# Refining a nanobody against a Staphylococcus aureus toxin domain

The target was a bacterial toxin 35 domain-containing protein from Staphylococcus aureus, and the binder was a 122-residue nanobody. All structures and binding effects described here were predicted, and none was measured.

Target sequence: MQLKHMKKATQTAIKTKSFGKVLPSVANLGVNKRKHILASKHNWNKVTKNNWKDVSKVMSHVMRYGKQSRYKKSAYQKTLVMSGRTVVITYTRKNGNIYISNGWVK

Starting nanobody: EVQLQASGGGFVQPGGSLRLSCAASGSDVQIGNVGWFRQAPGKEREFVSAILEDEGYHSYYADSVKGRFTISRDNSKNTVYLQMNSLRAEDTATYYCAPLEGFDGILFVLYWGQGTQVTVSS

A model of the two together, with the target as the first chain:
């Protein structure tokens, strides 16, 4: 682990103890991934309006408060029940960083 | 909803030791990155130590606690520990553990739970 990473993380962890609604890992997803996540097959309309503004807030809420477990070989998921439905967000971890892969409503 | 809970605080004399625990609810929950923070009365909450998940686990410490505190993880108990040795009066604070998530090399606290009081006094 790089010394630069830890120095930066320590400073930022203190500074960012009060987060906004949308997490940086969700807010910075690119256009193609947003389109994939918003596909009708992912059923976001069961828990929120199917647009990026509203879906990104739900995704961020699940990343904050959801239950982490293993999803596949090297991936993770967070799950949370909302409006009677399970919301799933999948991601990978590297060097303390989160890389969102997908999200959907069961 | 998952919550991390800090426990194990207490009263100790200078030079003494305490071990704090940070446990997640639920037996099927995997703890990701965890940080310990502390807040003394009238002061801002400050970073103490972190254990980051990266193909293994890596530990980090604030300069004020290096050599005295050790963070560790027991996956079988779904618990992170902070072993505090050679305690000093200035270590007196409420201690919090919090889940951390990283983006672009920066760690963010996801939420705060209840803290546990550590008091170091003669």

The site took in helical target residues such as Pro24, Ser25, Arg64 and Tyr65, the stretch from Thr10 to Thr16, and a strand-and-loop segment from Arg93 to Tyr99. The starting nanobody reached it mainly through CDR3, with help from CDR1, CDR2 and the framework. Numbering is sequential along each chain and follows no antibody scheme.

At each step, a script made one or more replacements in the running best, which was initially the starting nanobody.

## Step 1: F103S and L107I

With F103S and L107I in CDR3, the modelled interaction got weaker. Binder Phe103 had rested against target Pro24, Ser25 and Asn28, whereas Leu107 only grazed target Ala13. The variant could not be placed reliably. Losing the aromatic ring was a plausible cause, though the pair was not separated, and both replacements were dropped.

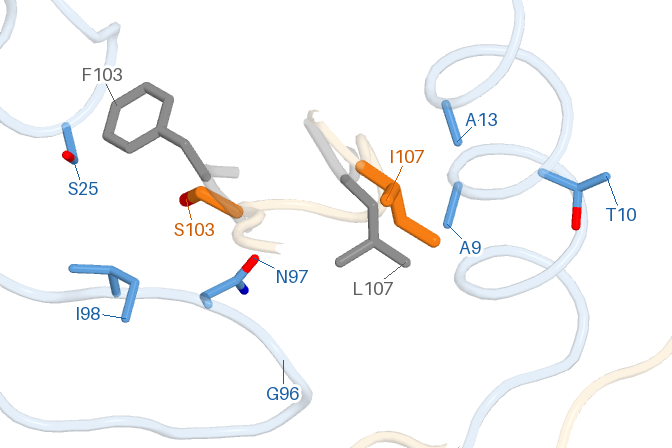
L107I and F103S are overlaid on the earlier pose near target Ala13, Ser25 and Asn97, with old side chains gray, new ones orange and target residues blue. Only one of the repeated predictions is pictured each time, with dashes for its possible hydrogen bonds; the discussion ignores those that don't recur across predictions.

## Step 2: V29F

V29F, in CDR1, left predicted affinity about the same. The binder's valine had lain against target Lys67; in a shifted pose, the phenylalanine met target Gln68. The larger side chain apparently just traded neighbors, and the starting design remained the running best.

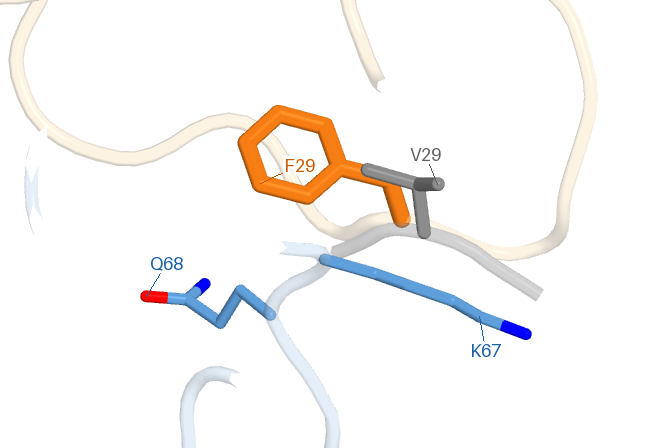
V29F is shown with target Lys67 and Gln68.

## Step 3: Q30L, G102H, G105H and F108V

Combining Q30L, G102H, G105H and F108V brought a large predicted loss. Binder Gln30 had been peripheral, but Gly102 had made backbone hydrogen bonds with target Gly96 and Ile98, and Gly105 with target Asn97. Binder Phe108 had covered target Thr16, Phe19 and Pro24. Histidines may have crowded the backbone contacts while valine covered less surface, but no dependable pose emerged. The set was discarded.

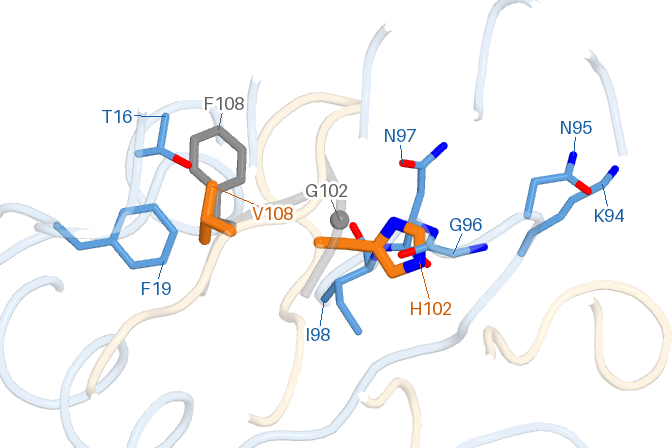
G102H and F108V are overlaid on the earlier pose near target Thr16, Phe19, Gly96 and Ile98.

## Step 4: Q30R, E53Y, G102S and L107Y

The variant with Q30R, E53Y, G102S and L107Y was far inferior by the score and was set aside. Binder Gln30, Glu53 and Leu107 had only brushed the target, while Gly102 had bonded to its backbone. Bulky residues might not have fitted at those margins, but with the pose uncertain, no single cause stood out.

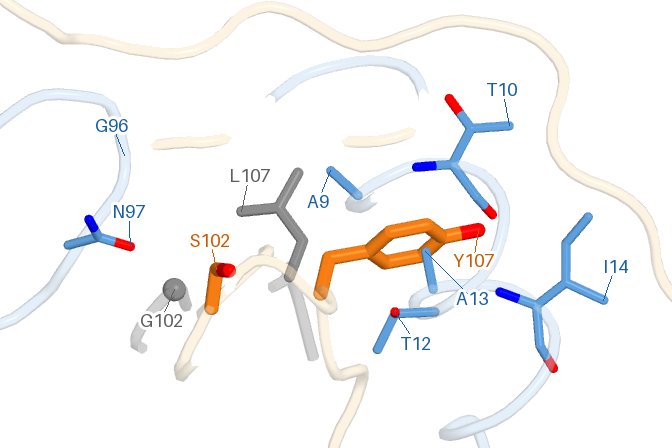
L107Y and G102S are overlaid on the earlier pose near target Ala13, Ile14, Gly96 and Asn97.

## Step 5: N33S and G105P

N33S with G105P made the nanobody much less likely to bind, by the model. Binder Asn33 had scarcely reached target Arg93 and Gly96, but the Gly105 backbone had hydrogen-bonded to target Asn97. Proline restricts the backbone and lacks an amide hydrogen, so it may have distorted CDR3. No reliable pose was found, and neither replacement was kept.

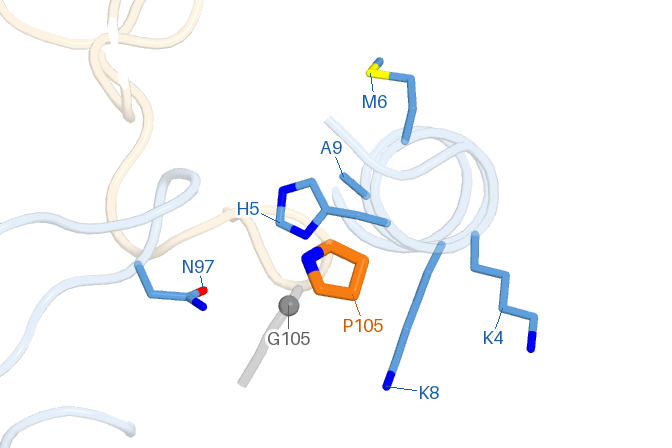
G105P is overlaid on the earlier pose near target Met6, Ala9 and Asn97.

## Step 6: Y111F

Y111F alone decreased predicted affinity and was not adopted. Binder Tyr111, at the end of CDR3, had leaned on target Arg64 and Tyr65. Phenylalanine removed only a hydroxyl with no identified hydrogen bond to the target, yet the pose became uncertain. The contacts did not explain this.

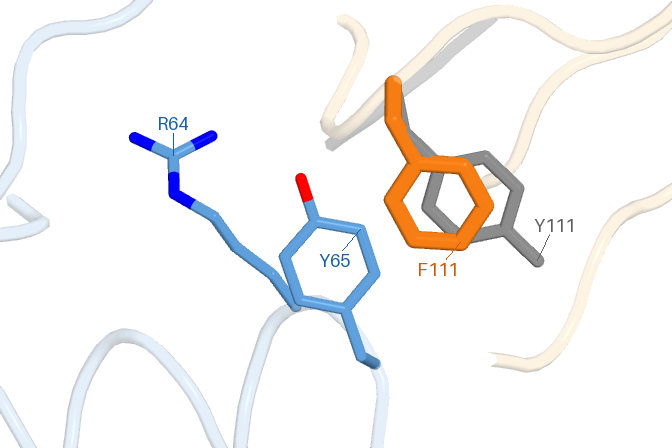
Y111F is overlaid on the earlier pose beside target Arg64 and Tyr65.

## Step 7: G102K and F108Y

G102K and F108Y together gave a predicted gain. In place of glycine's backbone bonds, binder Lys102 hydrogen-bonded to the backbone of target Asn95 and lay along Gly96 and Asn97. Lysine's long, polar-tipped chain plausibly suited this loop. Binder Tyr108 kept target Phe19 and Pro24 but left Thr16.

As the pose shifted, binder Glu53 and Glu55 engaged the same loop, while Glu1 and Val2 lost contacts with target Tyr65, and Asp28 lost its salt bridge to target Lys67. Neither replacement could take sole credit, and both entered the running best.

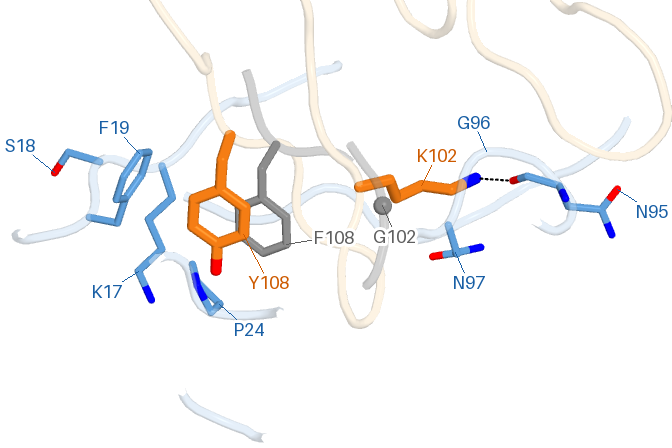
F108Y and G102K are shown with target Phe19, Pro24, Asn95, Gly96 and Asn97.

## Step 8: F103Y

After F103Y, the modelled interaction got much weaker. The binder's ring still met target Pro24, Ser25 and Asn28, but the nanobody moved. Its Val2 and Val29 reached target Tyr65, while its Asn33, Glu53 and Glu55 lost contacts with target Asn95 or Gly96. The added hydroxyl may have been hard to accommodate, so phenylalanine stayed.

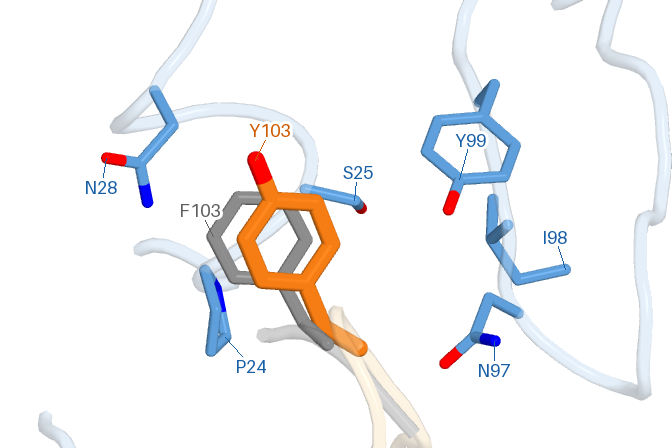
F103Y is shown with target Pro24, Ser25, Asn28 and Tyr99.

## Step 9: V29F, L52M, D104Q and Y111F

Predicted affinity increased with V29F, L52M, D104Q and Y111F, and all four joined the running best. Binder Phe29 reached target Lys67, and Phe111 added target Arg64 to its Tyr65 contact. The backbone of binder Gln104 bonded to target Asn97, which the aspartate had by then only skimmed. Binder position 52 had no consistent contact before or after.

The pose shifted, bonding binder Glu53 to target Gln68 and Gly105 to target Asn97, while binder Asn33, Glu53 and Glu55 gave up contacts with target Asn95 or Gly96. V29F had been neutral alone and Y111F unfavorable, so either their effects depended on context or the other replacements carried them.

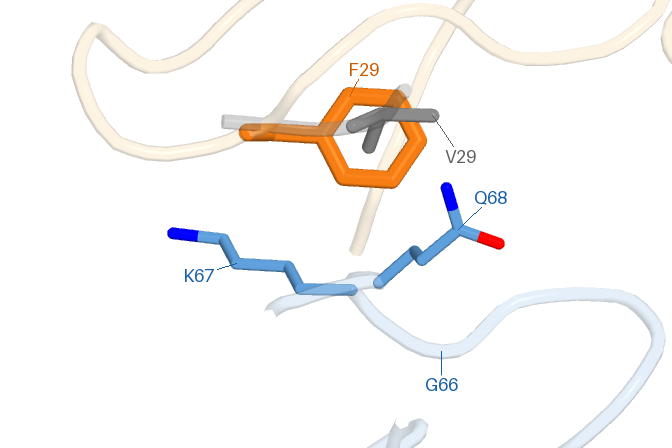
V29F is shown with target Gly66, Lys67 and Gln68.

## Step 10: K102E, G105E, L110F and F111L

A large predicted loss followed K102E, G105E, L110F and F111L, and the nanobody docked differently. Binder positions 102 and 105 left the target's Asn95–Ile98 segment for His5. Binder Phe110 met target Lys17, Ser18 and His61 instead of Leu23 and Arg64, and Leu111 hardly reached target Tyr65. Changing charge and shape across CDR3 seemingly undid its fit, and the variant was rejected.

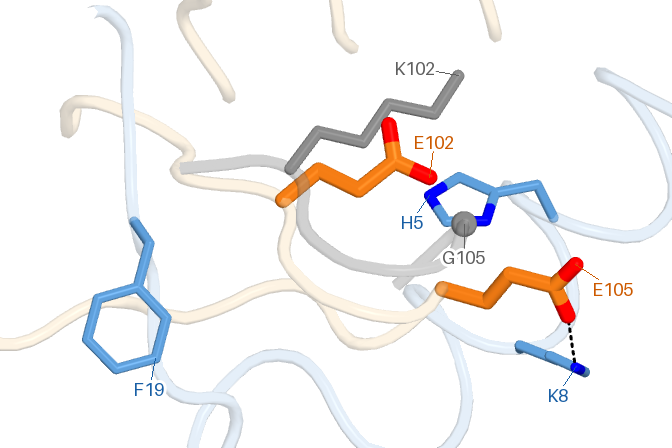
K102E and G105E are shown near target His5, Lys8 and Phe19, with the old binder overlaid on the new pose.

## Step 11: N33E, E101W, K102Y and V109Y

N33E, E101W, K102Y and V109Y produced a design far inferior by the score, with no trustworthy pose. Binder Asn33 had been marginal, but Glu101 had hydrogen-bonded to target Ser25, Lys102 to target Asn95, and Val109 to the target Lys15 backbone. Three large rings may have overfilled this closely fitted region. The running best stood.

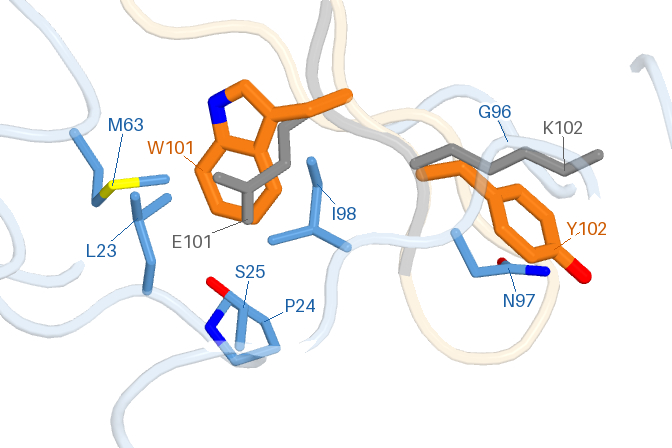
K102Y and E101W are overlaid on the earlier pose near target Pro24, Ser25, Gly96 and Ile98.

## Step 12: K102V and F103L

With K102V and F103L, predicted affinity fell sharply and the pose was unresolved. Valine could not reproduce the side-chain reach of binder Lys102 along target Asn95–Asn97, and leucine offered no flat ring for target Pro24, Ser25 and Asn28. Either change could have been responsible, and neither was retained.

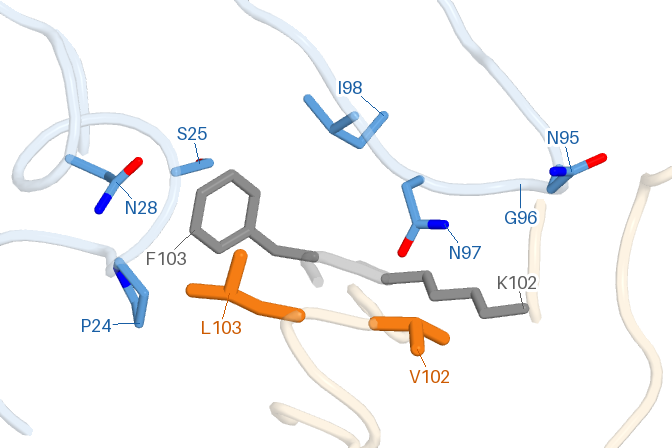
F103L and K102V are overlaid on the earlier pose near target Pro24, Ser25, Asn28 and Asn95.

## Step 13: V109M

V109M was enough to make binding much less likely, by the model. Binder Val109 had paired its backbone with target Lys15 and sat against Thr16. Methionine met target Lys8 instead, and the shifted pose broke the bond from binder Glu53 to target Gln68. A short, branched side chain probably supported the local fit better, and valine remained.

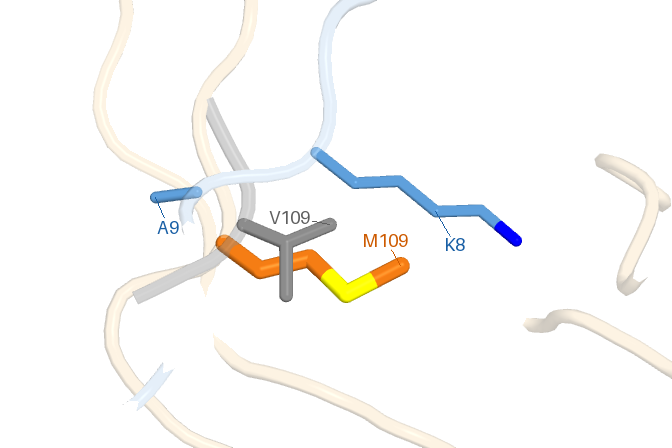
V109M is shown near target Lys8 and Ala9, with the old binder overlaid on the new pose.

## Step 14: D54T

D54T, in CDR2, made the modelled interaction stronger and became part of the running best. Binder Asp54 had hydrogen-bonded to the backbone of target Gly96. Threonine kept that bond and also nestled against target Arg93 and Gly96, although binder Glu53 lost its bond to target Gln68. A hydroxyl beside a methyl group likely let one small residue both bond and pack.

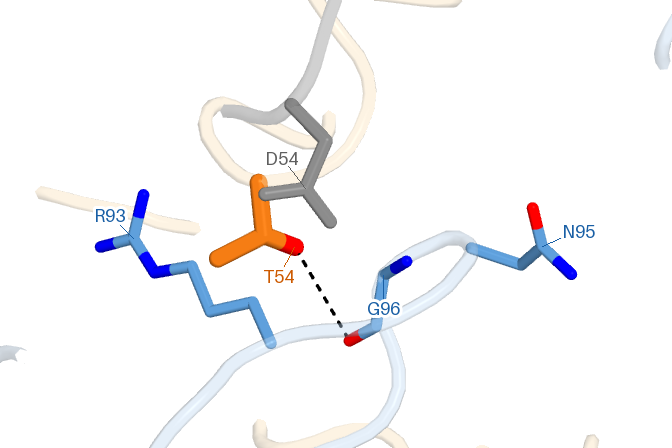
D54T is shown with target Arg93, Asn95 and Gly96.

## Step 15: T54S, F103S, G105D and F111I

The set T54S, F103S, G105D and F111I caused a steep predicted loss and was abandoned. It removed the binder's methyl at position 54, its ring against target Pro24 and Tyr99, and its ring against target Arg64 and Tyr65. It also put a charge where binder Gly105 met target Asn97. Reduced packing was a reasonable explanation, though there was no reliable pose to inspect.

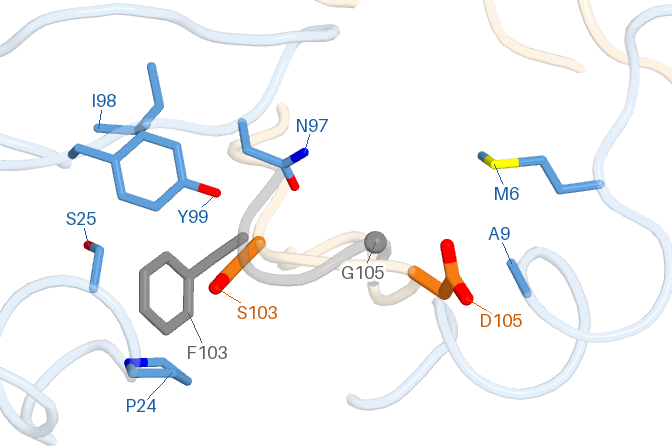
F103S and G105D are overlaid on the earlier pose near target Pro24, Ser25, Asn97 and Tyr99.

## Step 16: T54Q, K102T, Q104S and Y108W

Predicted affinity decreased greatly with T54Q, K102T, Q104S and Y108W, so none was carried forward. The first three altered binder residues that bonded to the target's Asn95–Ile98 segment, and tryptophan enlarged the ring facing target Lys15 and Pro24. Mismatched side-chain sizes may have spoiled both patches, but the pose was too uncertain to tell.

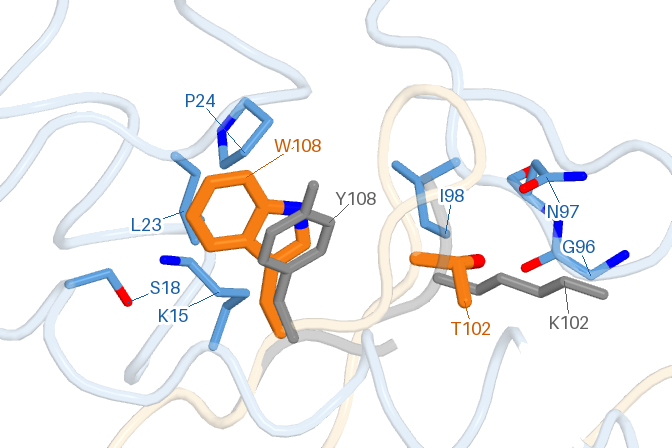
K102T and Y108W are overlaid on the earlier pose near target Lys15, Pro24, Gly96 and Asn97.

## Step 17: N33Q

The CDR1 replacement N33Q was inferior by the score. Binder Asn33 had no lasting contact, and the longer glutamine just brushed target Arg93. In the shifted pose, binder Asp28 formed a salt bridge with target Lys67, but Thr54 lost target Gly96 and Phe47 lost target Ile14. The exchange appeared unfavorable, and asparagine was kept.

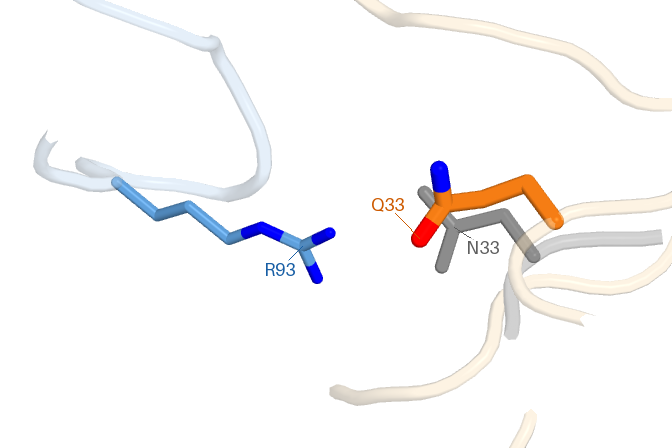
N33Q is shown with target Arg93.

## Step 18: H58F, I106F, V109P and F111M

H58F, I106F, V109P and F111M left the nanobody far less likely to bind, by the model, and without a credible pose. Binder His58 and Ile106 had made little or no contact, whereas Val109 had rested on target Thr16 and Phe111 on target Arg64 and Tyr65. Proline's rigidity or the missing ring may have mattered. All four were dropped.

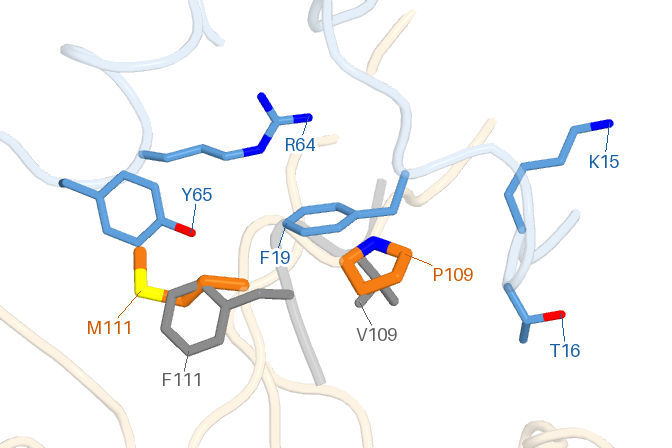
V109P and F111M are shown with target Lys15, Thr16, Arg64 and Tyr65.

## Step 19: D28T, E53D, Q104G and L107G

With D28T, E53D, Q104G and L107G, the modelled interaction got far weaker. Binder Asp53 preserved the salt bridge to target Arg93, and Gly104 the backbone bond to target Asn97. Binder Thr28 settled against target Lys67, and Gly107 formed backbone bonds with target Ala13 and Lys15.

The shift also brought binder Met52 to target Ile14 and Tyr60 to target Thr12, but it pulled Thr54 off target Arg93 and Gly96. That separation, or a floppier CDR3, may have outweighed the new contacts. The running best was unchanged.

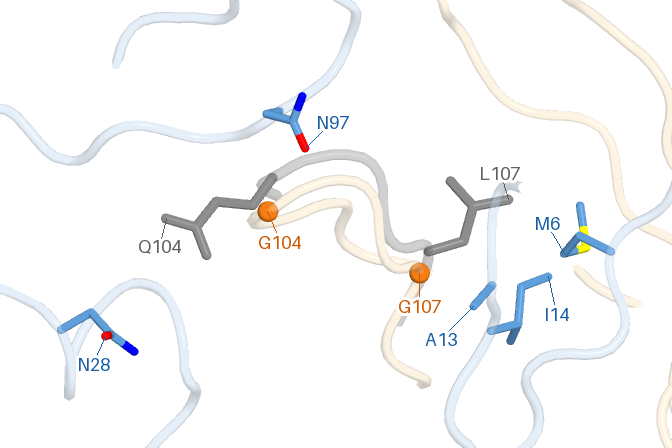
L107G and Q104G are shown with target Ala13, Ile14 and Asn97.

## The resulting design

The overall best came from step 14 and carried V29F, L52M, D54T, G102K, D104Q, F108Y and Y111F. It was far superior to the starting nanobody by the score, and its interface was predicted with confidence.

Final nanobody: EVQLQASGGGFVQPGGSLRLSCAASGSDFQIGNVGWFRQAPGKEREFVSAIMETEGYHSYYADSVKGRFTISRDNSKNTVYLQMNSLRAEDTATYYCAPLEKFQGILYVLFWGQGTQVTVSS

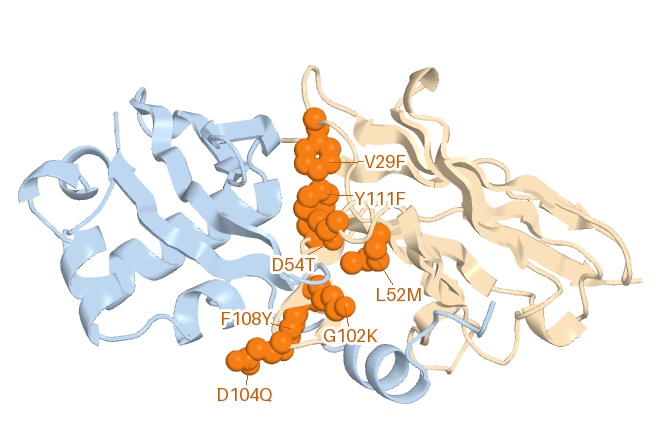
The whole final complex is shown with the target pale blue, the binder pale orange and side chains that differ from the start as orange spheres.

## What this target wants from a binder

The predictions favored a close fit along the target's Arg93–Tyr99 segment. On the binder, that meant a small, hydrogen-bonding threonine at 54, an acidic residue at 53 facing target Arg93, and backbone bonds from positions 102, 104 and 105. Lysine at 102 and glutamine at 104 belonged to this arrangement, though neither was tested alone.

They also favored binder Phe103 against target Pro24, Ser25 and Asn28, and compact Val109 against target Thr16. In the best model, binder Glu101 bonded to target Ser25, Tyr108 covered target Lys15 and Pro24, and Leu110 and Phe111 spanned target Leu23, Arg64 and Tyr65. Framework Phe37 and Phe47 supplied hydrophobic contact with target Ile14.

The clearest replacements to avoid were F103Y, V109M and, less severely, N33Q, each a predicted loss by itself. Every variant that replaced binder Gly105 or Lys102, or removed the ring at 103 or 111, also fared worse, although always alongside other changes. Overall, the predictions favored preserving the CDR3 fit and the Thr54 contacts over gaining new contacts at the edges.